The binder covers a mostly helical surface on a STAS domain-containing protein from Alteromonadaceae, where aliphatic and aromatic side chains lie among polar and charged ones, with loops completing the site. The binder is a 122-residue nanobody, numbered sequentially rather than by an antibody scheme. All structures and binding outcomes here are computed predictions, not measurements.

Target sequence: MSLFEINDKGNVIVHGQLDRDTLSKNFWETLSNGERSVLQQNKRCCVDLSDVERADSAGLAWLINAVRDAEQNGVSIVLNKMPEKLKKLAKISNADSFLPVE

Starting nanobody: EVQLVESGGGLVQPGGSLTLSCAASGFTFSSALTAWYRQAPGKKRELVAGITFYGRTVYADSVKGRFTISRDNAKNSVYLQMNSLRAEDTAVYYCAALHLVLGEGFSFKEYWGQGTLVTVSS

Modelled complex:
């Protein structure tokens, strides 16, 4: 069961539980070389969070790290449809200003 | 033991300049988001400026064009250059870091300094 899927155009959808129970690898580490190349060619990656059912502080840390790794590789992440619980967690943690949310 | 130690505060005339420094220890600074906050008497603490580990910056509208945040990962330090200071900039300024903790899964910790007072007065 995969936490997220990426299509051949580089669009990412995150599924289910974005939390300490499901997280094992950084986003960038999970990608194939081909998937990294698509994202690097696009210079932008839209990450749809609408299918996230549960999230916690580990999930937030995973997202922040994904943004970091992508930026280090020339890719700007945009987070779409962030669940209200995750938005509130980001605000409580003073991280909301650093997230590229649309 | 994690420490964020601010310095550089003081009394300054309107139109003057100050540089605040924040020295970090006890965590991996290069993987932290860092920011300056301020709190004036009777007001809520507010974000002044922030800078990510990959160099993206944000500023409060009230300080844009006057303040510049920067970081030096080799010195584990974050700086706030404050120019064209105004009386309304009078506040205690706090250094903060949101540190991504690697190891047993994904987590982060929020650290705060003790604050440094900036007074802008004639």
């Amino acid at each position: 069961m995969s936490l997220f899927e990426i299509n051949d155009k580089g669009n990412v959808i995150v599924h289910g539980q974005l939390d300490r129970d499901t997280l094992s690898k950084n986003f960038w580490e999970t990608l194939s070389n081909g998937e990294r190349s698509v994202l690097q060619q696009n210079k932008r990656c839209c990450v749809d969070l609408s299918d996230v059912e549960r999230a916690d502080s580990a999930g937030l840390a995973w997202l922040i790290n994904a943004v970091r790794d992508a930026e280090q590789n020339g890719v700007s992440i945009v987070l779409n449809k962030m669940p209200e619980k995750l938005k509130k967690l980001a605000k409580i943690s003073n991280a909301d200003s650093f997230l590229p949310v649309e | 033991e994690v420490q964020l130690v601010e310095s550089g505060g003081g009394l300054v005339q309107p139109g003057g300049s100050l540089t605040l420094s924040c020295a970090a220890s006890g965590f991996t600074f290069s993987s932290a988001l860092t920011a300056w906050y301020r709190q004036a008497p009777g007001k809520k603490r507010e974000l002044v400026a922030g800078i990510t580990f990959y160099g993206r910056t944000v500023y409060a509208d009230s300080v844009k064009g006057r303040f510049t945040i920067s970081r030096d990962n080799a010195k584990n330090s974050v700086y706030l250059q404050m120019n064209s200071l105004r009386a309304e900039d009078t506040a205690v300024y706090y250094c903060a870091a949101l540190h991504l903790v690697l190891g047993e899964g994904f987590s982060f910790k929020e650290y705060w300094g003790q604050g440094t007072l900036v007074t802008v007065s004639s």

Each trial makes substitutions in the parent sequence, meaning the best nanobody so far.

## Trial 1

Problem: Does binding get worse or better with T to V at position 52 and R to L at position 56?

Solution: Worse, most likely. In the parent's CDR2, T52 rests against target F98, while R56 only grazes target F98, L99 and P100. The substitutions remove a hydroxyl and a positive charge, but the variant has no reliable pose to show which loss matters.

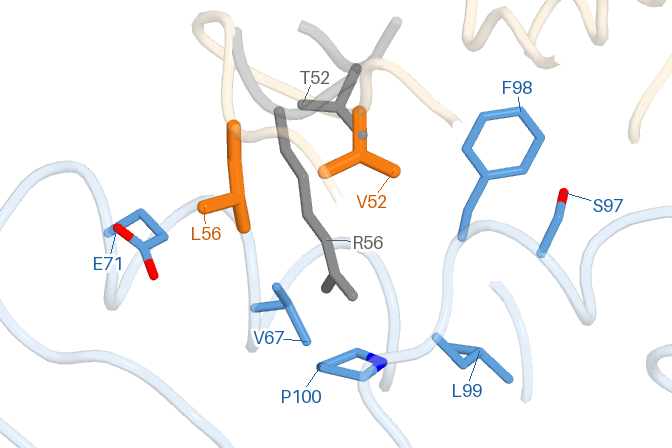
T to V at position 52 and R to L at position 56, with old side chains gray, new ones orange, and target residues including E71, F98 and P100 blue. Each close-up shows one of several predicted models, with close polar atoms joined by dashes; a bond that most other predictions lack is treated as absent in the text.

## Trial 2

Problem: Do I to V at position 51 and F to Y at position 108 make a better or a worse binder?

Solution: A worse binder, by prediction. Binder I51 hardly reaches target F98, whereas F108 in CDR3 sits against target L60, A61 and S93. An added hydroxyl may fit poorly on that largely nonpolar patch, though the variant's placement is uncertain and neither substitution is tested alone.

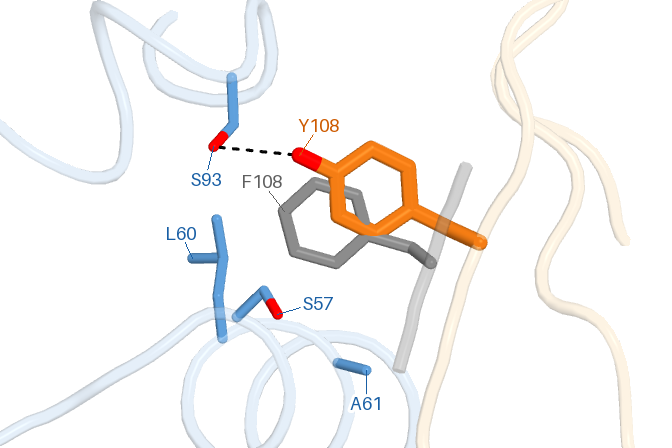
F to Y at position 108, beside target S57, L60, A61 and S93.

## Trial 3

Problem: Do L to I at position 33 and L to H at position 98 weaken binding?

Solution: Yes, they are predicted to. Binder L33 in CDR1 contacts target F98, and binder L98 in CDR3 contacts target A95. Isoleucine branches closer to the backbone and histidine is more polar, so either could disturb this hydrophobic fit. The new contacts cannot be modelled dependably.

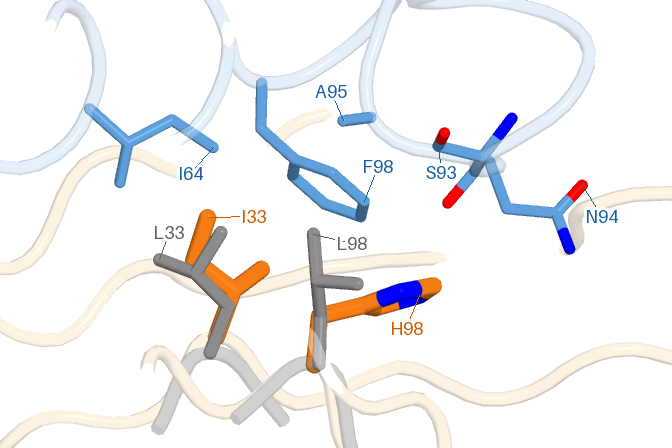
L to I at position 33 and L to H at position 98, near target I64, A95 and F98.

## Trial 4

Problem: Were the binder to carry L to H at position 98 and F to T at position 106, how would it fare?

Solution: Likely worse than the parent sequence. The leucine against target A95 is again replaced, as is the CDR3 ring spanning target L23, K25, N26, A58 and W62. Threonine is probably too small to cover that area, but no trustworthy pose emerges, and either substitution could be responsible.

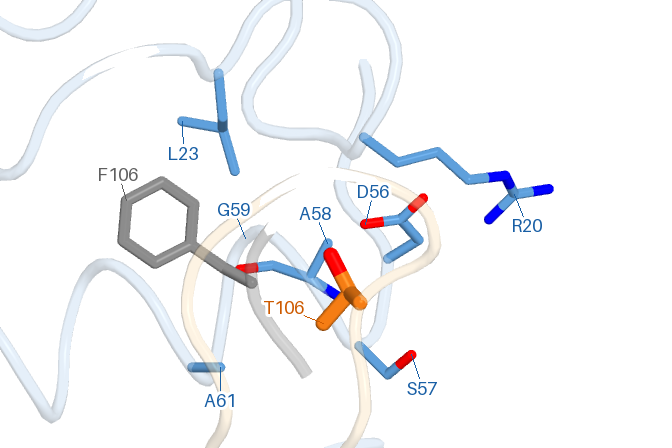
F to T at position 106, overlaid on the parent's pose near target L23, A58 and A61.

## Trial 5

Problem: Would you expect F to Y at position 106 and S to F at position 107 to destabilise the complex?

Solution: Yes, the complex is likely destabilised. Binder F106 lies against the patch around target L23 and W62, while binder S107 just brushes target A61. Tyrosine keeps the ring, whereas phenylalanine adds considerable bulk that might distort CDR3. With no convincing pose for the variant, this remains a guess.

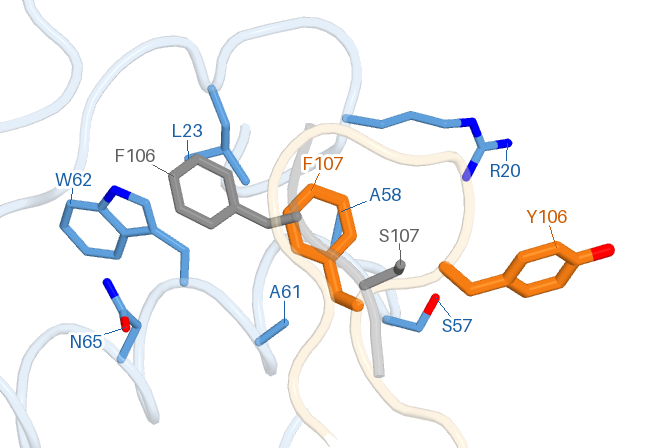
F to Y at position 106 and S to F at position 107, overlaid on the parent's pose near target L23, A61 and W62.

## Trial 6

Problem: What verdict would you give L to Q at position 100?

Solution: Unfavourable; predicted binding goes down. Binder L100 in CDR3 lies along a target helix at A61, I64 and N65. The variant cannot be placed with confidence, but this lone substitution suggests that a polar amide is a poor replacement for leucine's hydrocarbon there.

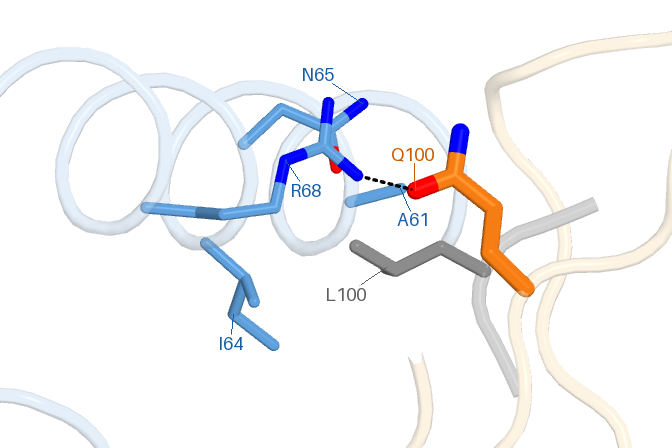
L to Q at position 100, beside target A61, I64, N65 and R68.

## Trial 7

Problem: Does binding get worse or better with L to V at position 33 and F to Q at position 108?

Solution: Worse, most likely, so the starting nanobody remains the parent sequence. Valine has less reach toward target F98, and glutamine replaces the ring against target L60, A61 and S93 with a polar group. Lost hydrophobic contact is a plausible cause, although the variant's pose is unresolved.

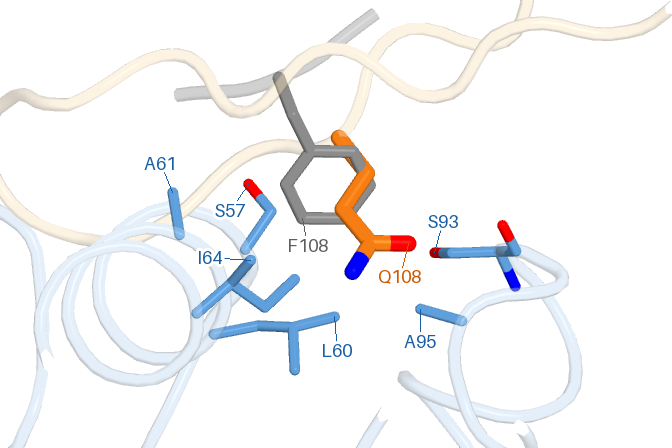
F to Q at position 108, overlaid on the parent's pose near target L60, A61 and S93.

## Trial 8

Problem: Do F to Y at position 106 and E to N at position 110 make a better or a worse binder?

Solution: A far better binder, by prediction, and both substitutions enter the parent sequence. Binder Y106 keeps the ring's contacts with target L23, N26, A58 and W62, trades target K25 for A61, and adds hydrogen bonds to the backbone and side chain of target N26. Where binder E110 hydrogen-bonds to target N94, the shorter, neutral N110 bonds to the backbone of target S93.

Better-matched polar groups may explain the gain, but neither substitution can take sole credit. Since tyrosine can be accommodated, suspicion in trial 5 shifts toward binder F107.

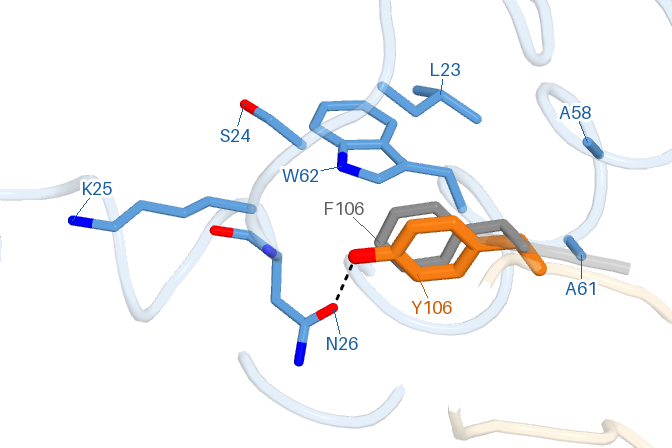
F to Y at position 106, among target L23, N26, A58, A61 and W62.

## Trial 9

Problem: Does T to S at position 34 weaken binding?

Solution: No, predicted binding looks about the same. Both side chains at this CDR1 position make only glancing contact with target F98, so the lost methyl group probably contributes little. The parent sequence keeps threonine.

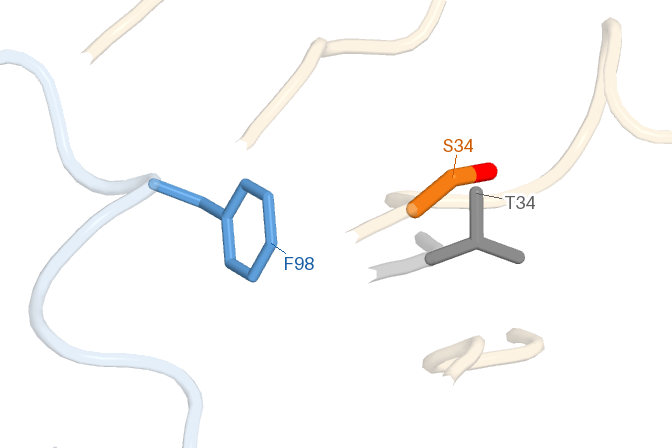
T to S at position 34, near target F98.

## Trial 10

Problem: Were the binder to carry T to M at position 34 and S to P at position 107, how would it fare?

Solution: Likely far worse than the parent sequence. Binder T34 and S107 scarcely meet target F98 and A61, respectively, and the variant lacks a reliable pose, so contacts do not explain the drop. Methionine might crowd the nanobody's fold, or proline might restrict the CDR3 backbone.

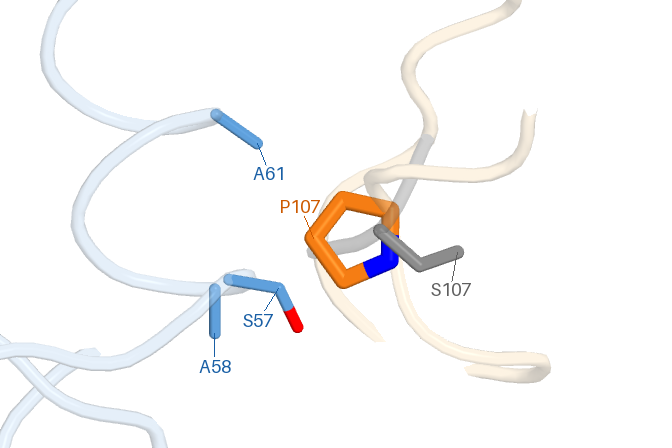
S to P at position 107, near target S57, A58 and A61.

## Trial 11

Problem: Would you expect S to D at position 31 and F to E at position 53 to destabilise the complex?

Solution: Yes, the complex is likely destabilised. Binder position 31 only skims target R68 before and after. In CDR2, E53 forms a salt bridge with target R68 but loses phenylalanine's contact with target I64. Binder L47, L98 and L100 gain contacts with target S97, F98 and R68, respectively. These gains apparently fail to repay the lost ring or the cost of stripping water from new charges.

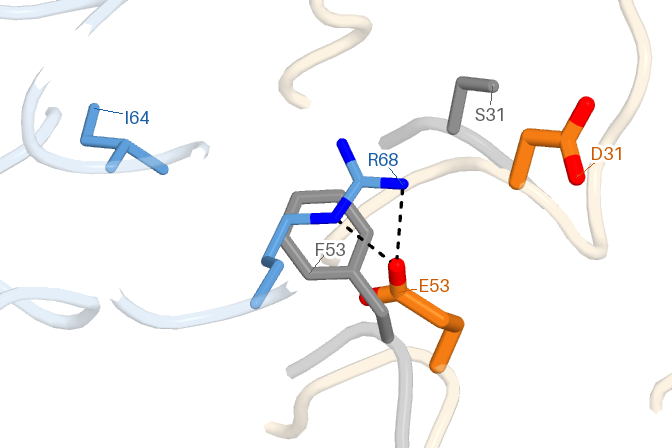
S to D at position 31 and F to E at position 53, with target I64 and R68.

## Trial 12

Problem: What verdict would you give F to L at position 108?

Solution: Favourable; predicted binding goes up sharply, and leucine joins the parent sequence. Binder F108 contacts target S57, L60, A61 and S93. Leucine keeps target L60 and A61, leaves the serines and reaches target I64. The smaller, branched side chain seems to fit this aliphatic helix face more closely than a flat ring does.

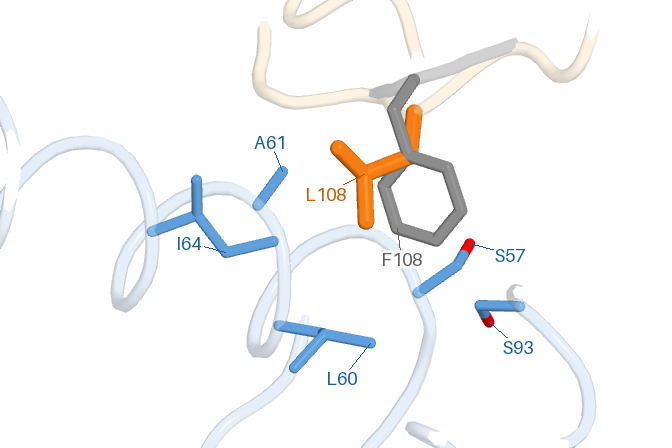
F to L at position 108, among target S57, L60, A61, I64 and S93.

## Trial 13

Problem: Does binding get worse or better with L to N at position 33 and G to D at position 103?

Solution: Far worse, most likely. Binder N33 still meets target F98, but offers that ring a polar amide. Position 103 makes no lasting target contact either way, though replacing glycine could reshape CDR3. Binder F53 loses target I64 and binder Y54 loses target Q72. New contacts from binder L98 to target F98, and from the binder's G105 backbone to target R20, apparently do not compensate.

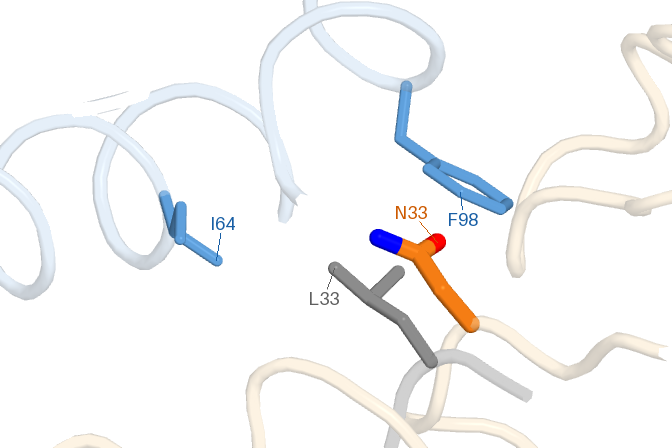
L to N at position 33, beside target I64 and F98.

## Trial 14

Problem: Do L to N at position 33 and Y to F at position 106 make a better or a worse binder?

Solution: A far worse binder, by prediction. Binder F106 retains the ring contacts but loses the hydrogen bonds to target N26. Binder N33 stays against target F98, joined by binder T52 and L98, while binder F53 and Y54 again lose target I64 and Q72. The echo of trial 13 implicates asparagine, without isolating it from the lost hydroxyl.

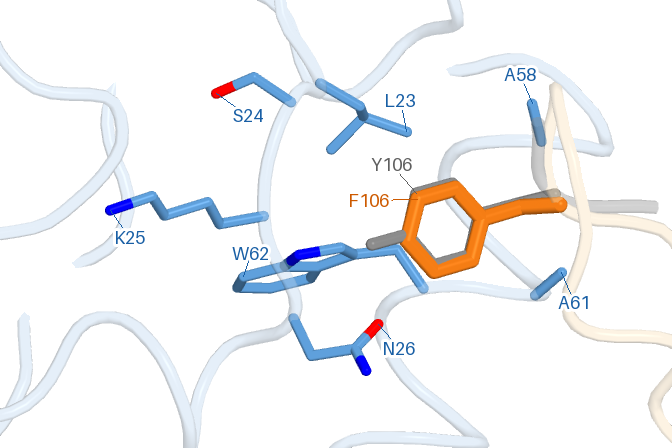
Y to F at position 106, among target L23, N26, A58 and W62.

## Trial 15

Problem: Does L to M at position 108 weaken binding?

Solution: Yes, it is predicted to. Methionine keeps target L60 and A61 but loses target I64. Both side chains are hydrophobic, so leucine's advantage probably lies in its branched shape and lower flexibility.

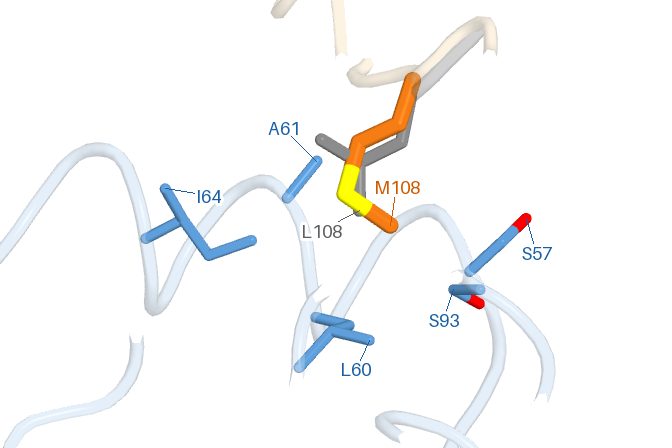
L to M at position 108, beside target L60, A61 and I64.

## Trial 16

Problem: Were the binder to carry Y to H at position 54 and V to H at position 58, how would it fare?

Solution: Likely better than the parent sequence, and both CDR2 substitutions are kept. Binder H54 retains tyrosine's contacts with target R68 and Q72, adds target E71, and hydrogen-bonds to the backbone of target R68. Binder V58 simply rests on target S97, whereas H58 also hydrogen-bonds to that residue's backbone and side chain and reaches target F98. Histidine's compact polar ring appears to suit these sites, though the individual contributions are unknown.

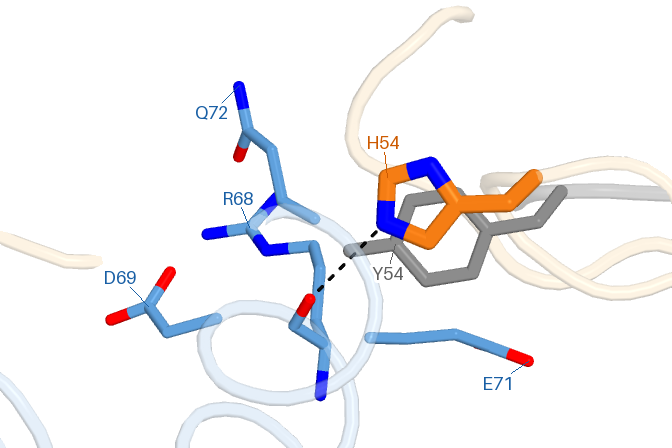
Y to H at position 54, beside target R68, D69, E71 and Q72.

## What the target wants

The best predicted design combines the substitutions of trials 8, 12 and 16, and ranks far above the start.

Final sequence: EVQLVESGGGLVQPGGSLTLSCAASGFTFSSALTAWYRQAPGKKRELVAGITFHGRTHYADSVKGRFTISRDNAKNSVYLQMNSLRAEDTAVYYCAALHLVLGEGYSLKNYWGQGTLVTVSS

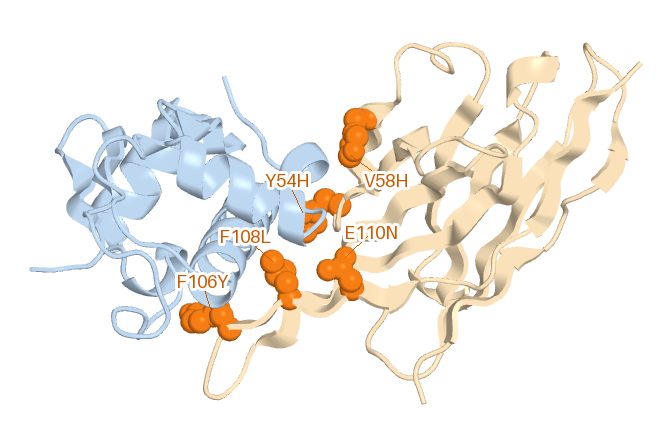
The whole final complex, with the target pale blue, the binder pale orange, and side chains that differ from the start as orange spheres.

The predictions favour a hydrophobic centre, with binder L108 against target L60, A61 and I64, and binder L100 against target A61 and N65. Single substitutions support both. Paired substitutions also suggest keeping binder L33 on target F98, binder L98 on target A95, and binder F53 on target I64 and R68.

Around this centre, they favour hydrogen-bonding side chains: binder Y106 at target N26, binder N110 at target S93 and N94, and binder H54 and H58 at target R68 and S97, respectively. In the final model, binder R56 also forms a salt bridge with target E71.

The predictions discourage polar replacements for the central hydrophobic residues, even when a salt bridge results, and prefer leucine to an aromatic ring or methionine at binder position 108. Less certainly, they advise against phenylalanine or proline at binder position 107, where the shape of CDR3 may be at stake.